User: The target is a bacterial ABC transporter domain-containing protein.

Target sequence: MLEIKNLQYSINNRTLFDIESLSLERGKHLLLLGQSGCGKTTLLNLLAGLLKPTKGEIIFQGNEYTKLKDTQRDNLRAKNIGFIFQKNHLIPHLTLKQNIAITQLQRNESDLKTLIQTIGLSENTQKKARDLSVGEAQRTAIARALANNPTMIIADEPTSALDDKNTDAVMKLLFSQAEKNNASIIAATHDARIKKYFDKVLEL

Starting binder sequence: NETEEKEDKVVERAVKRWQKLLRKMQKKRKKDEENTKSKLEELFESLLKAAREEFKKNGVSKEILDEFIKAVELVFIIHFR

The predicted pose of the binder on its target:
């Protein structure tokens, strides 16, 4: 699924990362664990092909990012990678369903219905995002990240705004859906509590 | 309330135009023609300009426009930039 070989990323001659080797099999999960400001988001962007490494290789589904044309790399990301952001960026005046559909490359009402049932919010389908609880909003953002059936899900601080109960619920939902779809999760956080969900941990 | 319903409909139309543009941009990316990146940026900016004009014409607040722009801009950056 994902391979890293001799990855270095530097800004102004300061090396932020020097990762000799890492591999992640399809359906396995990686945690980037570290303090705020250690470069977790930068590393997520490198793994998504949004940033070019200073040295080394990142290989996703057999494709080395630096050997792809920009359009090929963008298409690979669009087809395969879902994103969960620290801020959910839901449009408050759109319904839960409409927010999920905004990323759907091919509109599919049956898939939307299934996603909404999966996150346990079928009765909230027409509810405006401004009226959702914090936990409901995060579940909606998860469904939005799944809308194009990704093989890899990148999550930047996915539970930072949640209490412990909602954190457990959101993590169970995310991982059960990744397991069903044989998808991999790469999450970045400073919170070691969620470490137990992951097959590999990279401490930064 | 009736004001929110009218604003919701304007935003819904903008989202439908975004979804149509999303499909068009995906097709252009697959063709991988010379100047594809600049053409995609031009198409996206044209959508934003049209949304600003329609929201203003229909009395939709700047706050709602900004939230729409943030949402579609994130999708554009991730998938087409």

Model: All structures and binding changes here are computed from modelled interfaces, not measured.

User: Does binding rise after mutating the binder's His79 to Tyr?

Model: No, predicted binding stays flat. Tyrosine keeps histidine's contact with target Ala78 and adds Thr103, but binder Val11 and Gln26 lose packing, perhaps offsetting that gain. The parent sequence stays.

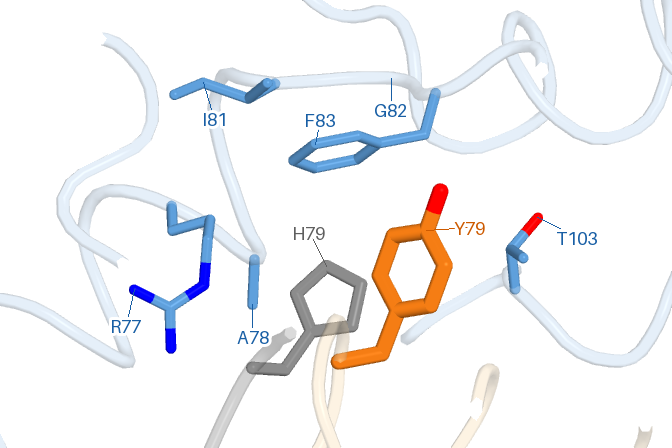
His79 to Tyr near target Ala78 and Thr103, with the old side chain gray, the new one orange and target residues blue. Only one of the repeated predictions is pictured each time, with dashes for its possible hydrogen bonds; the text counts only contacts that most of the models share.

User: What do Val11 to Phe and Leu22 to Phe mean for binding?

Model: Reduced predicted binding, so both are dropped. In the parent, Val11 rests against target His93 and Leu94, and Leu22 against Leu105. The variant cannot be placed reliably, so crowding by either ring is only a guess.

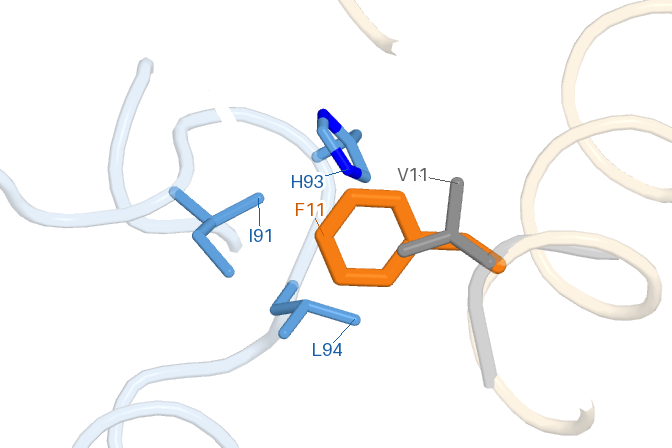
Val11 to Phe, overlaid on the parent's pose, near target His93 and Leu94.

User: Are Val11 to Phe, Glu12 to Leu and Ile77 to Val likely to reinforce the interaction?

Model: No, they likely undermine it, and the parent stays. Again the pose is uncertain. Binder Glu12 and Ile77 only graze the target, so suspicion falls on the recurring Phe11, though it is never tested alone.

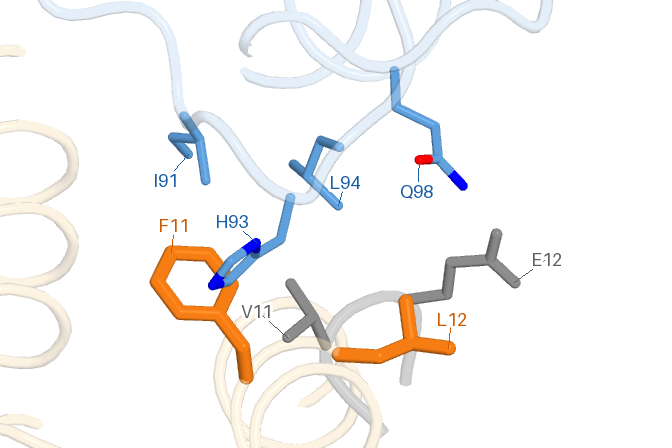
Val11 to Phe and Glu12 to Leu near target His93, Leu94 and Gln98.

User: Is the variant with Arg23 to Gln and Ile64 to Phe a better binder than the parent?

Model: No, it is predicted to be poorer and is set aside. Arg23 originally skims target Leu105, while Ile64 sits against His93. A ring may fit badly there, but without a dependable pose neither mutation can be blamed.

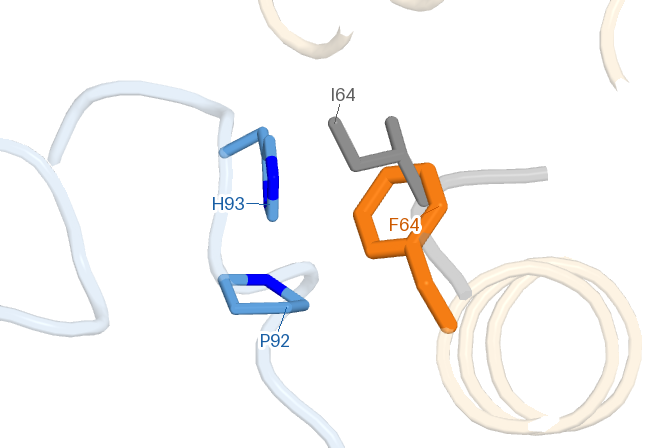
Ile64 to Phe near target Pro92 and His93.

User: Where does a variant with Lys30 to Asp, Lys37 to Arg and Glu54 to Asp stand?

Model: Ahead in predicted binding, and it becomes the parent sequence. Lys37 hardly reaches target Asp70, whereas arginine, with its broad charged tip, forms salt bridges to Asp70 and Asp74, despite the target's nearby Arg73 and Arg77. Binder Asp30 only brushes target Asn75, and position 54 makes no lasting contact. Arg37 is the likeliest contributor, but is not isolated.

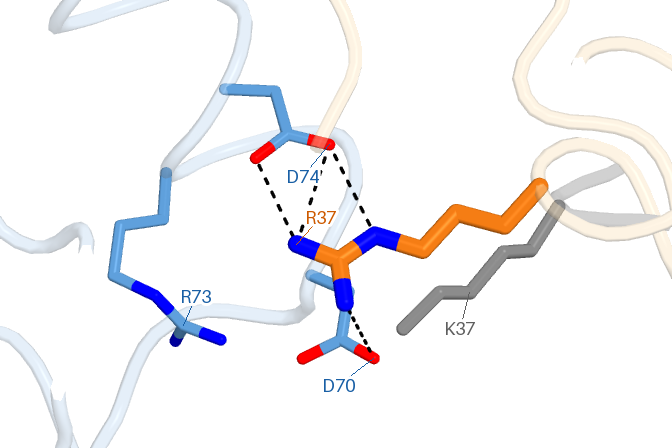
Lys37 to Arg near target Asp70, Arg73 and Asp74.

User: Does binding rise after Ile77 to Lys?

Model: Yes, it rises in the model, and Lys77 joins the parent. Isoleucine grazes target Leu50 and Arg77, and lysine grazes only Arg77, so the contacts do not explain the gain.

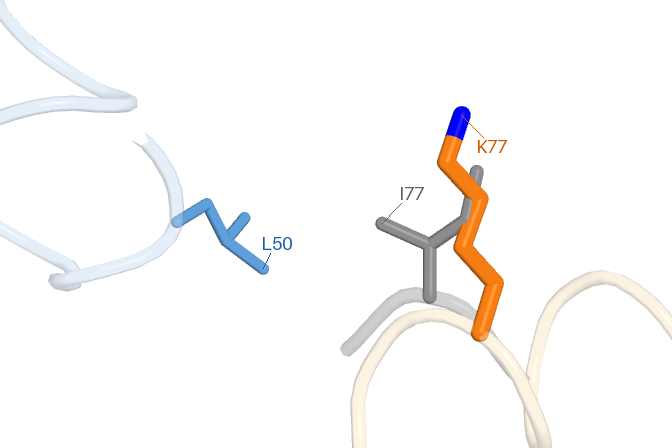
Ile77 to Lys near target Leu50.

User: What does Leu22 to Asn do to binding?

Model: Predicted binding is unaltered, so Leu22 stays. Asparagine gives up packing on target Leu105 and merely skims Ile102 and Gln104. Binder Gln26 gains a hydrogen bond to target Leu105's backbone, while binder Asp30 loses a salt bridge to target Lys79. These shifts may cancel.

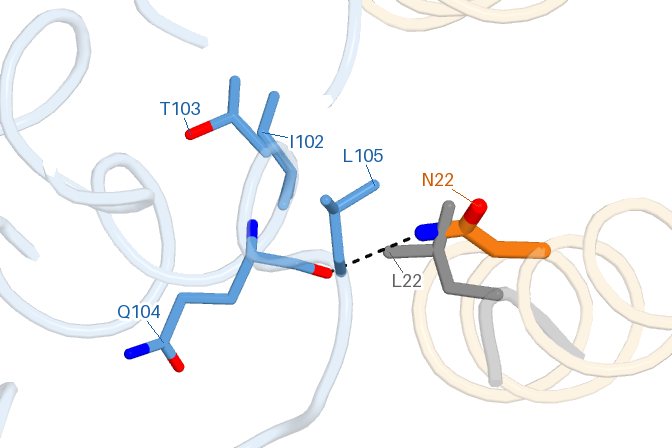
Leu22 to Asn near target Ile102, Gln104 and Leu105.

User: Are Val11 to Thr and Val15 to Tyr likely to reinforce the interaction?

Model: Yes, the predicted gain is large, and both enter the parent sequence. Val15 scarcely reaches target Ile102, but tyrosine lies against Leu94, Gln98 and Ile102 and hydrogen-bonds to Gln98's backbone. Threonine, close to valine in size, keeps target Leu94 and adds His93, which binder Glu7 and Asp8 now also engage. The ring plausibly fills spare space, though the mutations share the credit.

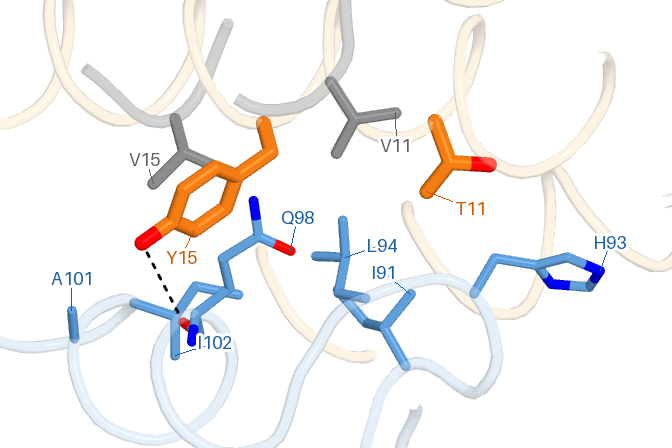
Val11 to Thr and Val15 to Tyr near target His93, Leu94, Gln98 and Ile102.

User: Do Gln26 to Val and Arg81 to Gln make a better binder?

Model: No, the model puts it on par with the parent, which stays. Valine packs against target Leu105 as glutamine does. Binder residue 81 goes from grazing target Asp74 and Arg77 to hydrogen-bonding Arg77 through its own backbone, with no evident benefit.

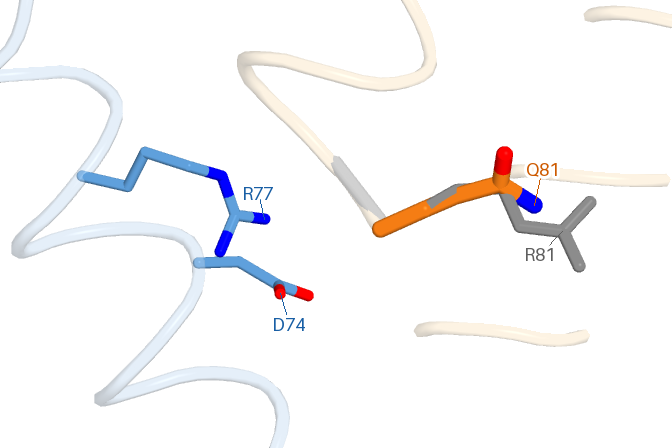
Arg81 to Gln near target Asp74 and Arg77.

User: Where do His79 to Val and Arg81 to Tyr leave the binder?

Model: Behind the parent in predicted binding, so neither is kept. Here His79 touches target Ala78 and Leu105 and hydrogen-bonds to Thr103's side chain and backbone. Short, nonpolar valine retains only Ala78, and binder Arg23, Gln26 and Arg29 also lose contacts. Tyr81 stays as peripheral as arginine, making Val79 the likelier cause.

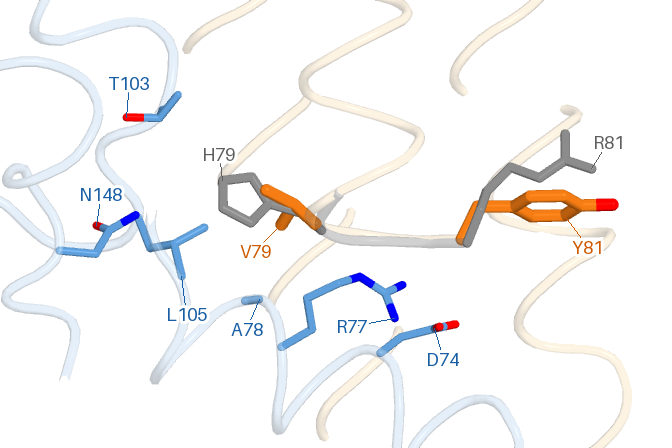
His79 to Val and Arg81 to Tyr near target Arg77, Ala78, Thr103 and Leu105.

User: Does binding rise after His79 to Tyr in the current parent?

Model: No, it is again predicted to stay flat, and His79 remains. Tyrosine trades the hydrogen bonds to target Thr103 for one to Ile81's backbone, and packs against Arg77, Ala78, Phe83 and Thr103. Binder Tyr15 loses some contacts. Position 79 seems to suit a ring that can hydrogen-bond.

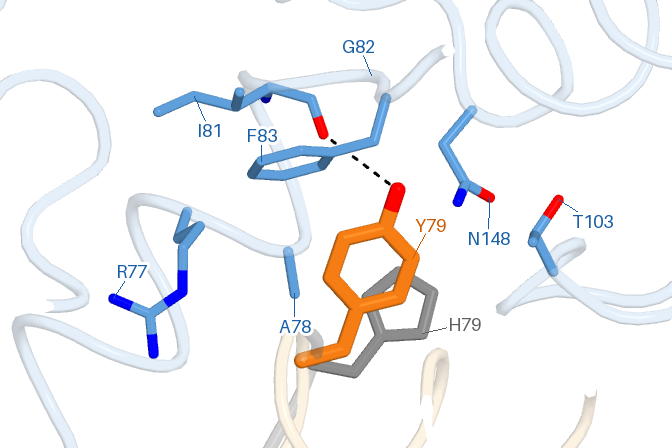
His79 to Tyr near target Arg77, Ala78, Ile81, Phe83 and Thr103.

User: How do Gln26 to Val, Val75 to Ile and Ile78 to Leu affect binding?

Model: The prediction is essentially unchanged, as is the parent. Val26 keeps target Leu105, Ile75 adds Ile102 to its contact with Thr103, and Leu78 preserves packing on Phe83 and Phe85. Binder Tyr15 and His79 lose hydrogen bonds to the target's backbone, possibly cancelling the added packing.

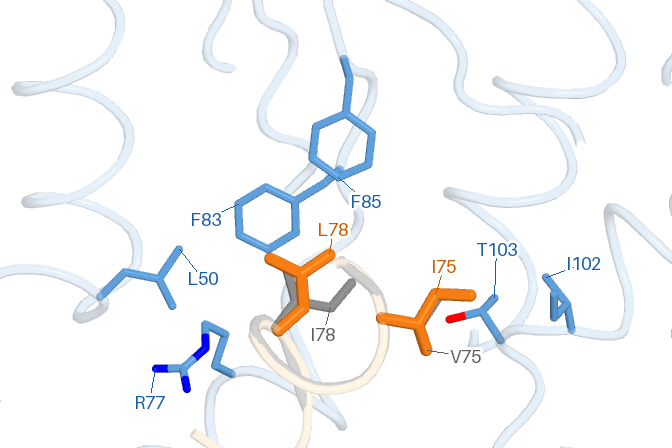
Val75 to Ile and Ile78 to Leu near target Phe83, Phe85, Ile102 and Thr103.

User: Are Glu4 to Gln, Gln19 to His and Phe80 to Leu likely to reinforce the interaction?

Model: No, they likely weaken it and are discarded. His19 gains packing and a hydrogen bond at target Ala101, and Leu80 reaches Leu105. However, neutral Gln4 loses glutamate's salt bridge to target Arg130, and binder Tyr15 slips off target Ile102. The lost charge pair may outweigh the additions.

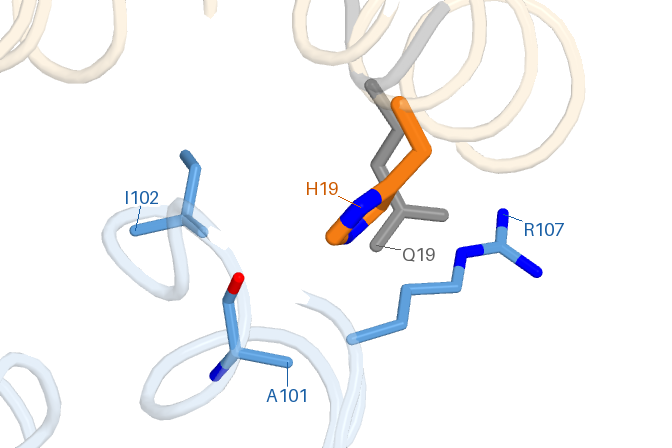
Gln19 to His near target Ala101 and Ile102.

User: Is the binder better with Ile78 to Leu and Arg81 to Gln?

Model: No, it is computed to be on par, so the parent stays. Leucine again matches isoleucine against target Phe83 and Phe85, suggesting either hydrophobic shape fits. Gln81's backbone hydrogen bond to target Arg77 returns without a clear advantage.

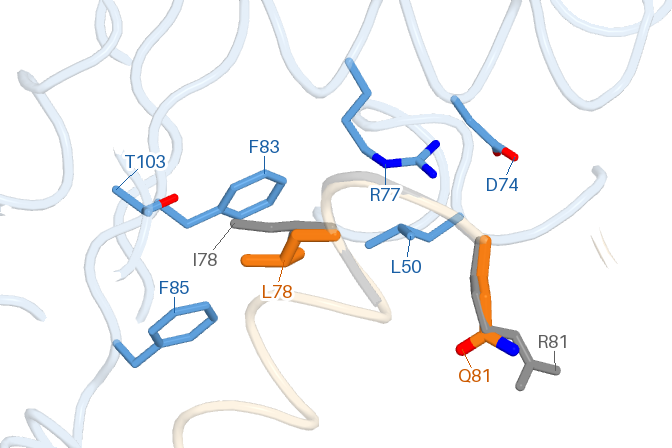
Ile78 to Leu and Arg81 to Gln near target Arg77, Phe83 and Phe85.

User: Where does a variant with Leu22 to Ala, Arg29 to Gln and Phe80 to Met stand?

Model: Far behind in predicted binding, and it is dropped. Arg29 lies against target Asp74 and Asn75 and hydrogen-bonds to Asn75. Glutamine keeps only Asn75, bonding through its own backbone. Ala22 touches target Leu105, Met80 stays marginal, and binder Asp8 and Arg23 lose packing. Removing a positive charge beside target Asp74 may matter, but the contacts do not fully explain so large a fall.

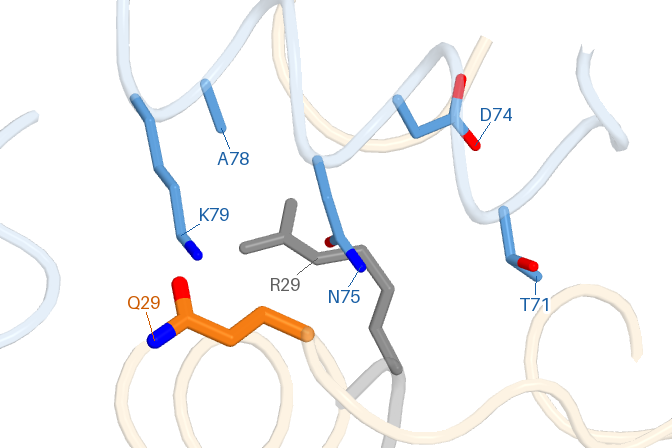
Arg29 to Gln near target Asp74 and Asn75.

User: Which design is best overall?

Model: The current parent, predicted to bind far better than the start, with a confidently modelled interface. It carries Val11 to Thr, Val15 to Tyr, Lys30 to Asp, Lys37 to Arg, Glu54 to Asp and Ile77 to Lys.

Final sequence: NETEEKEDKVTERAYKRWQKLLRKMQKKRDKDEENTRSKLEELFESLLKAAREDFKKNGVSKEILDEFIKAVELVFKIHFR

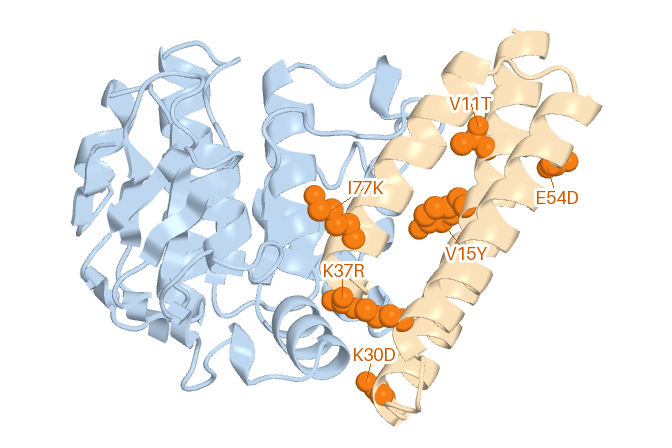
The whole final complex, with the target pale blue, the binder pale orange and mutated side chains as orange spheres.

User: What does this target want from a binder?

Model: The predictions favor small Thr11 paired with aromatic Tyr15 over target His93, Leu94, Gln98 and Ile102, with binder Trp18 also against Ile102. They favor complementary charge: binder Glu4 and Asp8 facing target Arg130, Asp8 also meeting Lys128, and binder Arg29 and Arg37 beside the target's acidic patch at Asp70 and Asp74.

On the binder's third helix, they favor isoleucine or leucine at 78 against target Phe83 and Phe85, histidine or tyrosine at 79 near target Thr103, and lysine over isoleucine at 77, which rests on target Leu50 in the final model.

They argue against phenylalanine at binder position 11, and more tentatively at 22 or 64, against valine at 79, and against neutralizing Glu4 or Arg29. Each of those warnings comes from combined mutations, so individual blame remains an inference.